Fitting a minibinder to a bacterial Aha1-like domain

A tryptophan in a loop of the target stands out at this site, with more tryptophans on the neighbouring strands and helix. The target is a bacterial protein containing an Activator of Hsp90 ATPase homologue 1/2-like C-terminal domain, and the binder has 79 residues. Every structure here, and every gain, loss or neutral effect, is computed rather than measured.

Target: MGTESAAAVEVVRSVSVPLPQAQTFELFAEVVVEPRSGGRWFERGVDGSECLWGRVAAWDPPRKVVLLWQIGADWQFDPNFETEVEVTFTDDGAGRTRVDLRHRNLERYGDSAEQMRAIFDDPSGWAGTLARFAGVAAETAHRKS

Starting binder: SNYYNFLKALLKVDSSGIFGIPRFLALRVFARKLMEEIEDTDSEEAKKYLKRILEVFEKNPGVDEEIERKIREFLEKYQ

In silico complex, binder last:
Amino acid sequence: MGTESAAAVEVVRSVSVPLPQAQTFELFAEVVVEPRSGGRWFERGVDGSECLWGRVAAWDPPRKVVLLWQIGADWQFDPNFETEVEVTFTDDGAGRTRVDLRHRNLERYGDSAEQMRAIFDDPSGWAGTLARFAGVAAETAHRKS
Amino acid sequence: SNYYNFLKALLKVDSSGIFGIPRFLALRVFARKLMEEIEDTDSEEAKKYLKRILEVFEKNPGVDEEIERKIREFLEKYQ
């Protein structure tokens, strides 16, 4: 048993969106094809092909979803590899919701951990993802106002 | 193994708005891998896929202006 464990490696990003918590969760749920614990997390192509990212580890509306990112450093799906993407939705006052995304367990990439962390933490990585989600949320709020 | 198989599937995804979240992240990574392969081997297949990635970013302006510009400049240099 070694005396050193890998330091936790993670990426944390947040946005505030102009929708109440439940509506924000429902909007996010539209990106998850099988929105339930044990469901698959994937995207579908126009020809019916699928790009599998992983699975849903926890489904706790309207507060939290935990997705498992199962893509290795070689950019292939590996059913025995897991990192966690936890997304939480917190009342942020004034009819707004704070969305916090935490991609943890990146130390499981071993020697590739810092490379993968830098990829996910790039401004166009999870931050860009949340910015696009916030744009959709703002449009949705305008429609419902 | 061969990341071209995964890239081909990724290029077929019909994503818009929120559904493009992991796609664009992955495409940026593959664009950089392809540029390295082209520098190393002048691969025509790699150039073909890099051009397809550029088309995706051009259809989605504002997603990653830096990588879009880099790919365009790179392809001009490599024909």

That loop tryptophan is the target's Trp75, and the binder's second helix lies against it. The first helix covers the target's Cys51 and Trp53, while the connecting loop reaches the target's Leu27, Val31 and Phe133. Each mutant is compared with its parent, the best design so far.

With I21L, the predicted verdict is neutral. In the binder's loop, leucine rests against the target's Trp126 and Thr129 as isoleucine does, adding a backbone hydrogen bond to Thr129. Either shape seems to fit, and the parent keeps Ile21.

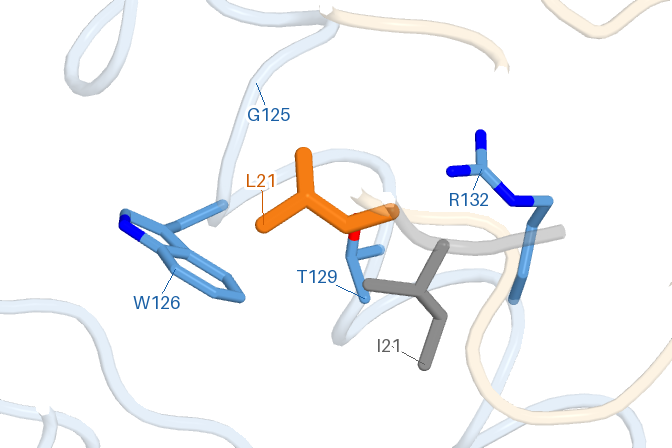
I21L beside Trp126 and Thr129, with the old side chain gray, the new one orange and target residues blue. Each close-up shows one of several predicted models, with close polar atoms joined by dashes; some don't hold up in repeat predictions, and the text doesn't count them.

When F6L is introduced, predicted binding improves. Phenylalanine in the first helix lies on the target's Cys51 and Trp53, and leucine keeps both while also reaching Trp75. A smaller, flexible side chain may settle more easily between the rings. This mutant becomes the parent.

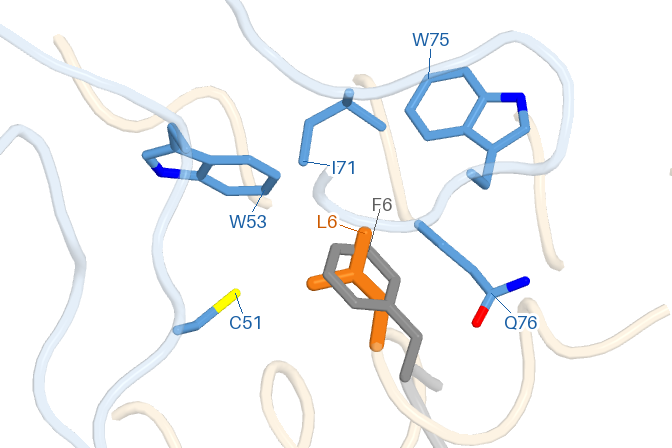
F6L among the target's Cys51, Trp53 and Trp75.

Once P22V is made, the modelled interaction is undermined. Proline, at the start of the second helix, sits against the target's Trp41, Trp53 and Trp69. Valine trades Trp41 for Trp126 and forms a backbone hydrogen bond to Glu43, while the binder's Ala26 leaves Trp75. In these surroundings the exchange apparently does not pay, so Pro22 stays.

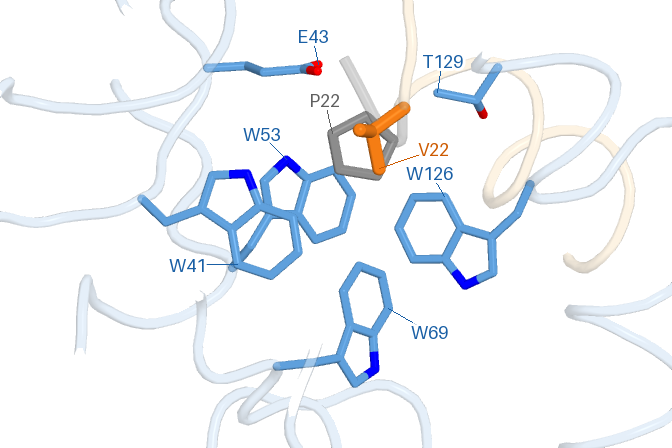
P22V with the target's Trp41, Glu43, Trp53, Trp69 and Trp126.

After K33V, predicted affinity is much lower. Lysine in the second helix only grazes the target's Trp75, and valine makes no lasting contact. The binder's Leu6 also loses the target's Trp53, and its Pro22 loses Trp41. So slight a direct contact hardly explains the drop, but valine's poor helix propensity may contribute. Lys33 stays.

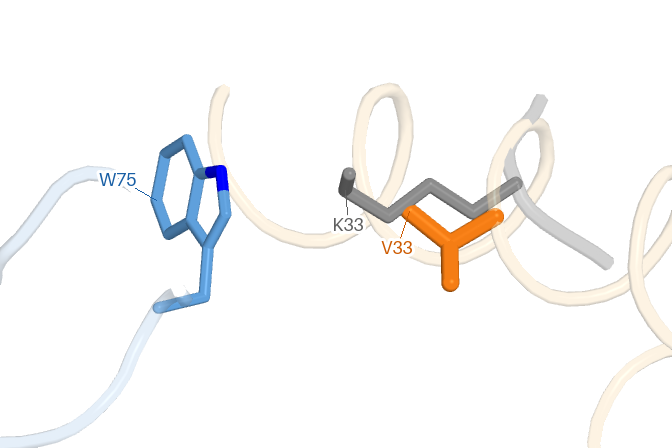
K33V near the target's Trp75.

Introduced into the parent, R23H produces a predicted gain in binding. Arginine, early in the second helix, merely brushes the target's Glu43 and Trp53, whereas histidine hydrogen-bonds to Glu43. A compact polar ring may meet that carboxylate more readily than a long, mobile chain. The mutation is carried forward.

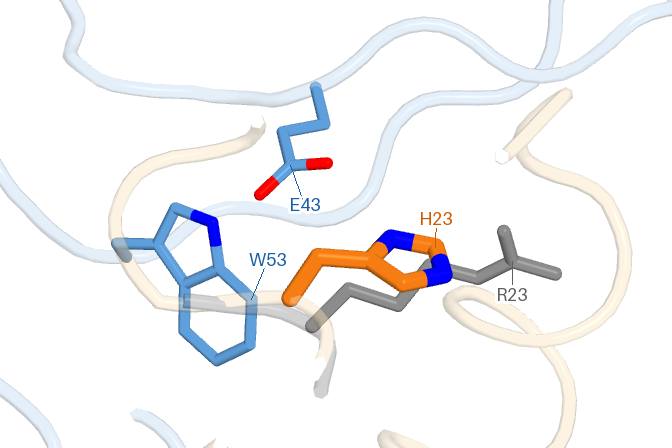
R23H beside the target's Glu43 and Trp53.

In the presence of D14N, computed binding appears diminished. Both side chains at this loop position make only glancing contact with the target's Val46, but the binder's His23 loses its bond to the target's Glu43. Removing the charge may unsettle the loop, so the effect is probably indirect. Asp14 stays.

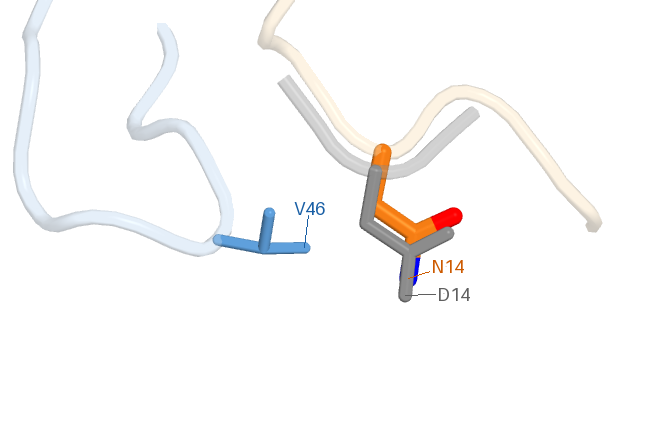
D14N near the target's Val46.

For A9K+I18M+P22R, the predicted verdict is a large loss. Lysine in the first helix gives up alanine's contact with the target's Cys51. Methionine in the loop adds the target's Val31 and Phe133 to Val136, and Arg22 keeps proline's tryptophan contacts while forming a salt bridge with Glu43. Meanwhile, the binder's Leu6 and Ala26 both leave the target's Trp53. Burying charge among aromatic rings could be costly, but no single mutation can be blamed, and none is kept.

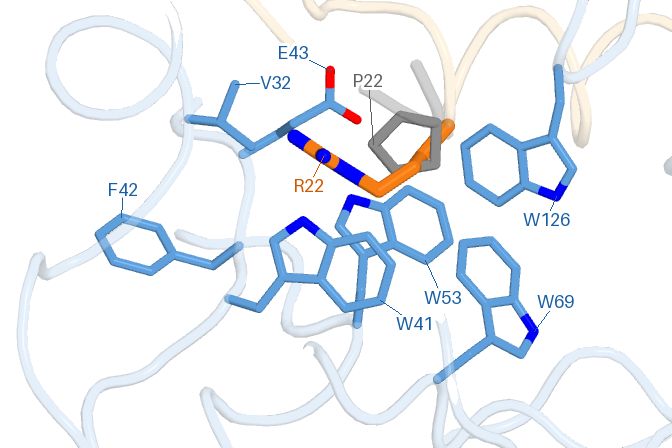
P22R with the target's Trp41, Glu43, Trp53 and Trp69.

When L6I is introduced, predicted binding is greatly weakened. Leucine touches the target's Cys51, Trp53, Ile71 and Trp75, but isoleucine keeps only Ile71 and shifts toward Gln76. Phenylalanine and leucine both branch farther from the backbone and both reach Trp53, which suggests that shape matters here as well as hydrophobicity. Leu6 stays.

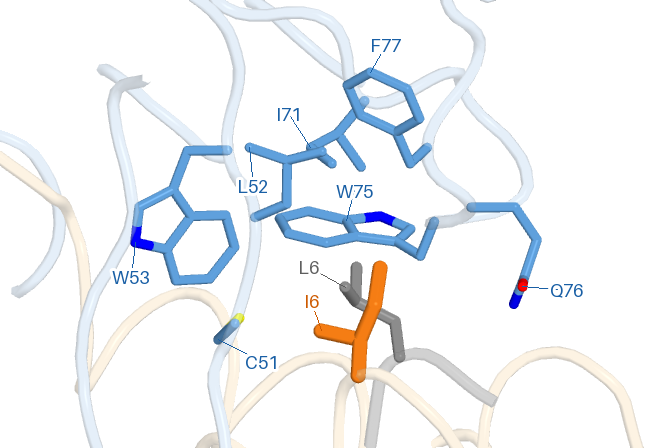
L6I among the target's Cys51, Trp53, Ile71, Trp75 and Gln76.

Once F30L is made, the modelled interaction is essentially preserved. Leucine in the second helix leans on the target's Trp75 as phenylalanine does, so an aromatic ring seems unnecessary. The parent is unchanged.

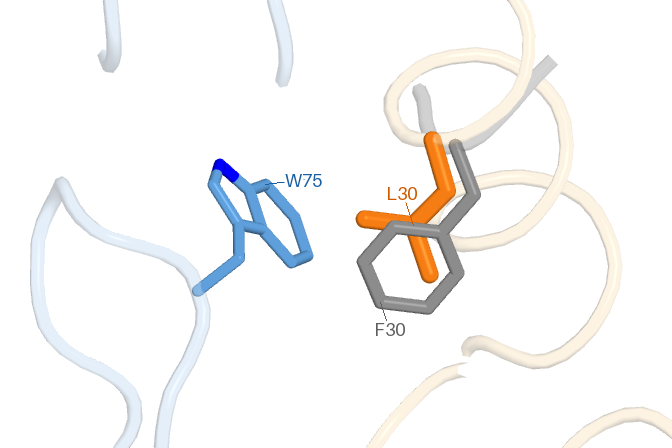
F30L against the target's Trp75.

After V29P, predicted affinity is far lower. Proline retains valine's contacts with the target's Trp75 and Ile119, but within the second helix it removes a backbone hydrogen-bond donor and probably bends the chain. Consistent with that, the binder's His23 loses the target's Glu43 and its Lys33 loses Trp75. Val29 stays.

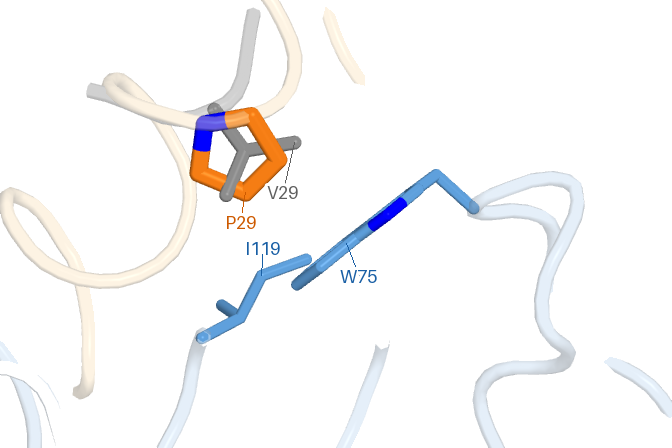
V29P beside the target's Trp75 and Ile119.

F24Y produces no net change in predicted binding. Either ring in the second helix lies against the target's Arg132, and the added hydroxyl finds no partner on the target. The parent keeps Phe24.

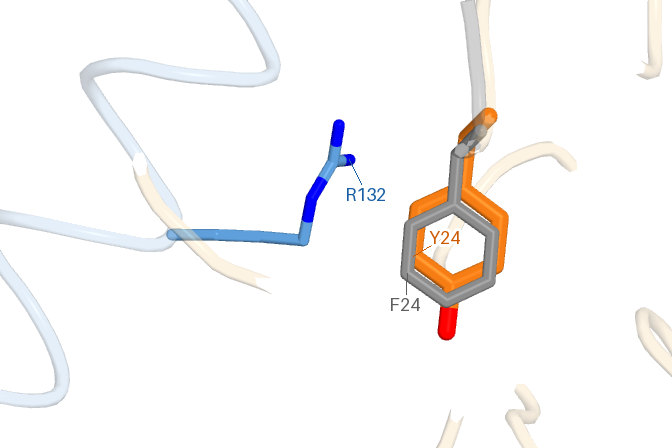
F24Y against the target's Arg132.

In the presence of F30Y, computed binding appears sharply diminished. Tyrosine still touches the target's Trp75 and adds hydrogen bonds to its backbone and to Gln76, but the binder's Leu6 loses Trp75. Since phenylalanine and leucine are both tolerated, the hydroxyl is the likely culprit, perhaps bonding at the expense of nearby packing. Phe30 stays.

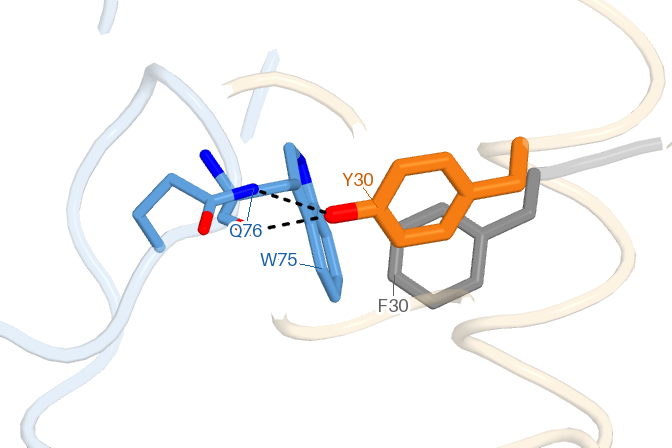
F30Y beside the target's Trp75 and Gln76.

For A9Y+P22L+L25R, the predicted verdict is a heavy loss. The mutant cannot be placed reliably on the target, so its contacts are unknown. In the parent, Ala9 touches the target's Cys51, Pro22 sits among its tryptophans, and Leu25 covers its Phe120, Gly125 and Trp126. Added bulk or a buried charge could be responsible, and all three mutations are dropped.

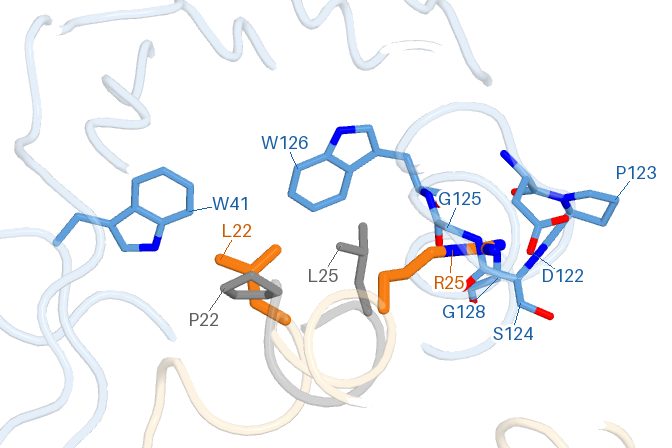
P22L and L25R, laid onto the parent's pose, near the target's Trp41, Gly125 and Trp126.

When P22V+L25M+A26V is introduced, predicted binding improves. All three lie in the second helix. Val22 again trades the target's Trp41 for Trp126 and bonds to Glu43 through its backbone. Met25 keeps leucine's contacts with the target's Phe120, Gly125 and Trp126, while Val26 bridges Trp53 and Trp75, where alanine touches only Trp53. P22V alone was unfavorable and cost position 26 its contact with Trp75, so the larger Val26 may compensate. But Met25 is also new, and that earlier parent lacked His23, so the credit cannot be divided. This mutant becomes the parent.

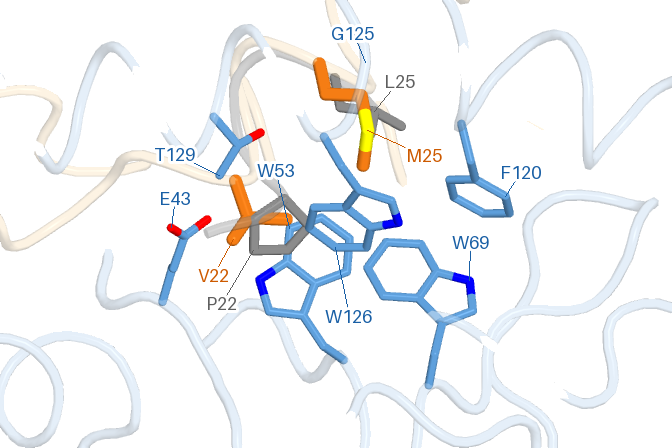
P22V and L25M with the target's Glu43, Trp53, Trp69, Phe120 and Trp126.

Once F30L is made in this new parent, the modelled interaction is again preserved. Leucine takes over the contact with the target's Trp75, so the tolerance survives the repacking nearby. Phe30 stays.

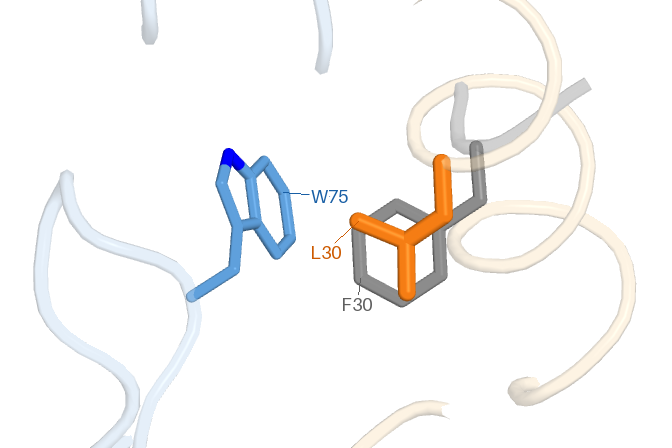
F30L in the new parent, against the target's Trp75.

After N2E, predicted affinity is about the same. Asparagine, at the start of the first helix, makes a backbone hydrogen bond to the target's Gln76. Glutamate scarcely reaches it, but the binder's Tyr3 picks up such a bond, which may offset the loss. Asn2 stays.

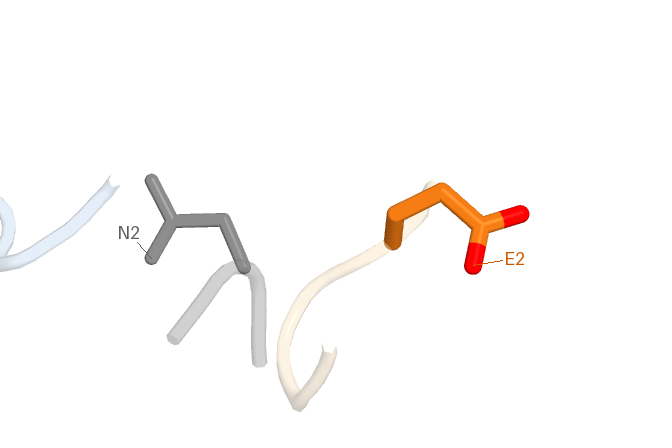
N2E, with the old binder laid onto the new pose and no target residue close enough to draw.

F30M produces no net change in predicted binding. Methionine lies on the target's Trp75 in place of phenylalanine, again suggesting that various nonpolar side chains will serve. The parent stands.

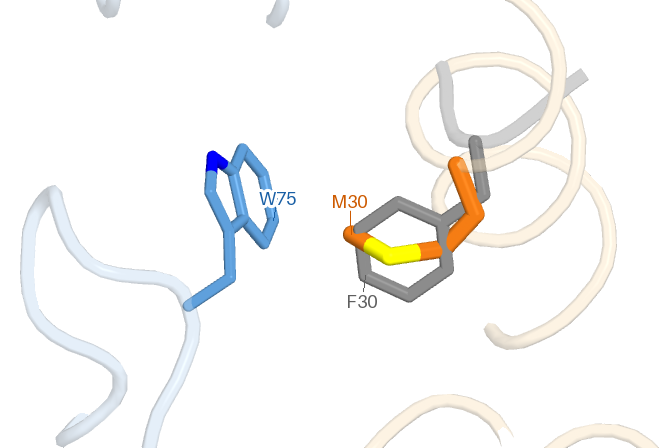
F30M against the target's Trp75.

The best design overall carries F6L+P22V+R23H+L25M+A26V. It is predicted to bind far better than the starting binder, and its modelled interface is a confident one.

Final binder: SNYYNLLKALLKVDSSGIFGIVHFMVLRVFARKLMEEIEDTDSEEAKKYLKRILEVFEKNPGVDEEIERKIREFLEKYQ

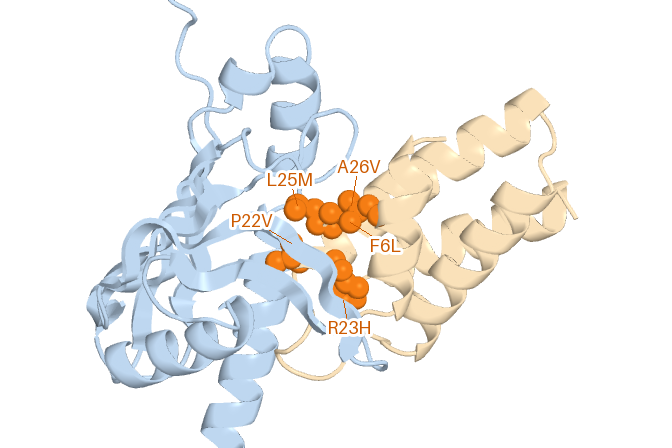
The final complex, with the target pale blue, the binder pale orange and side chains that differ from the start as orange spheres.

The predictions favor a binder that fits nonpolar side chains closely around the target's tryptophans. Leucine is preferred at position 6, spanning the target's Trp53 and Trp75. Val22, Met25 and Val26 are favored as a set, covering the target's Trp53, Trp69, Trp75, Phe120 and Trp126. The binder's Val29 and a phenylalanine, leucine or methionine at position 30 complete the cover of Trp75. In the binder's loop, Ile18 meets the hydrophobic patch around the target's Val31 and Phe133, and position 21 accepts isoleucine or leucine. Among polar residues, the predictions favor histidine at 23, facing the target's Glu43, and keeping Asp14 and Lys33.

They disfavor isoleucine at 6, valine at 33, proline at 29, tyrosine at 30, and the combinations that put bulky or charged residues at 9 and 22. A new hydrogen bond or salt bridge is no guarantee of better predicted binding when the packing on Trp53 or Trp75 is disturbed.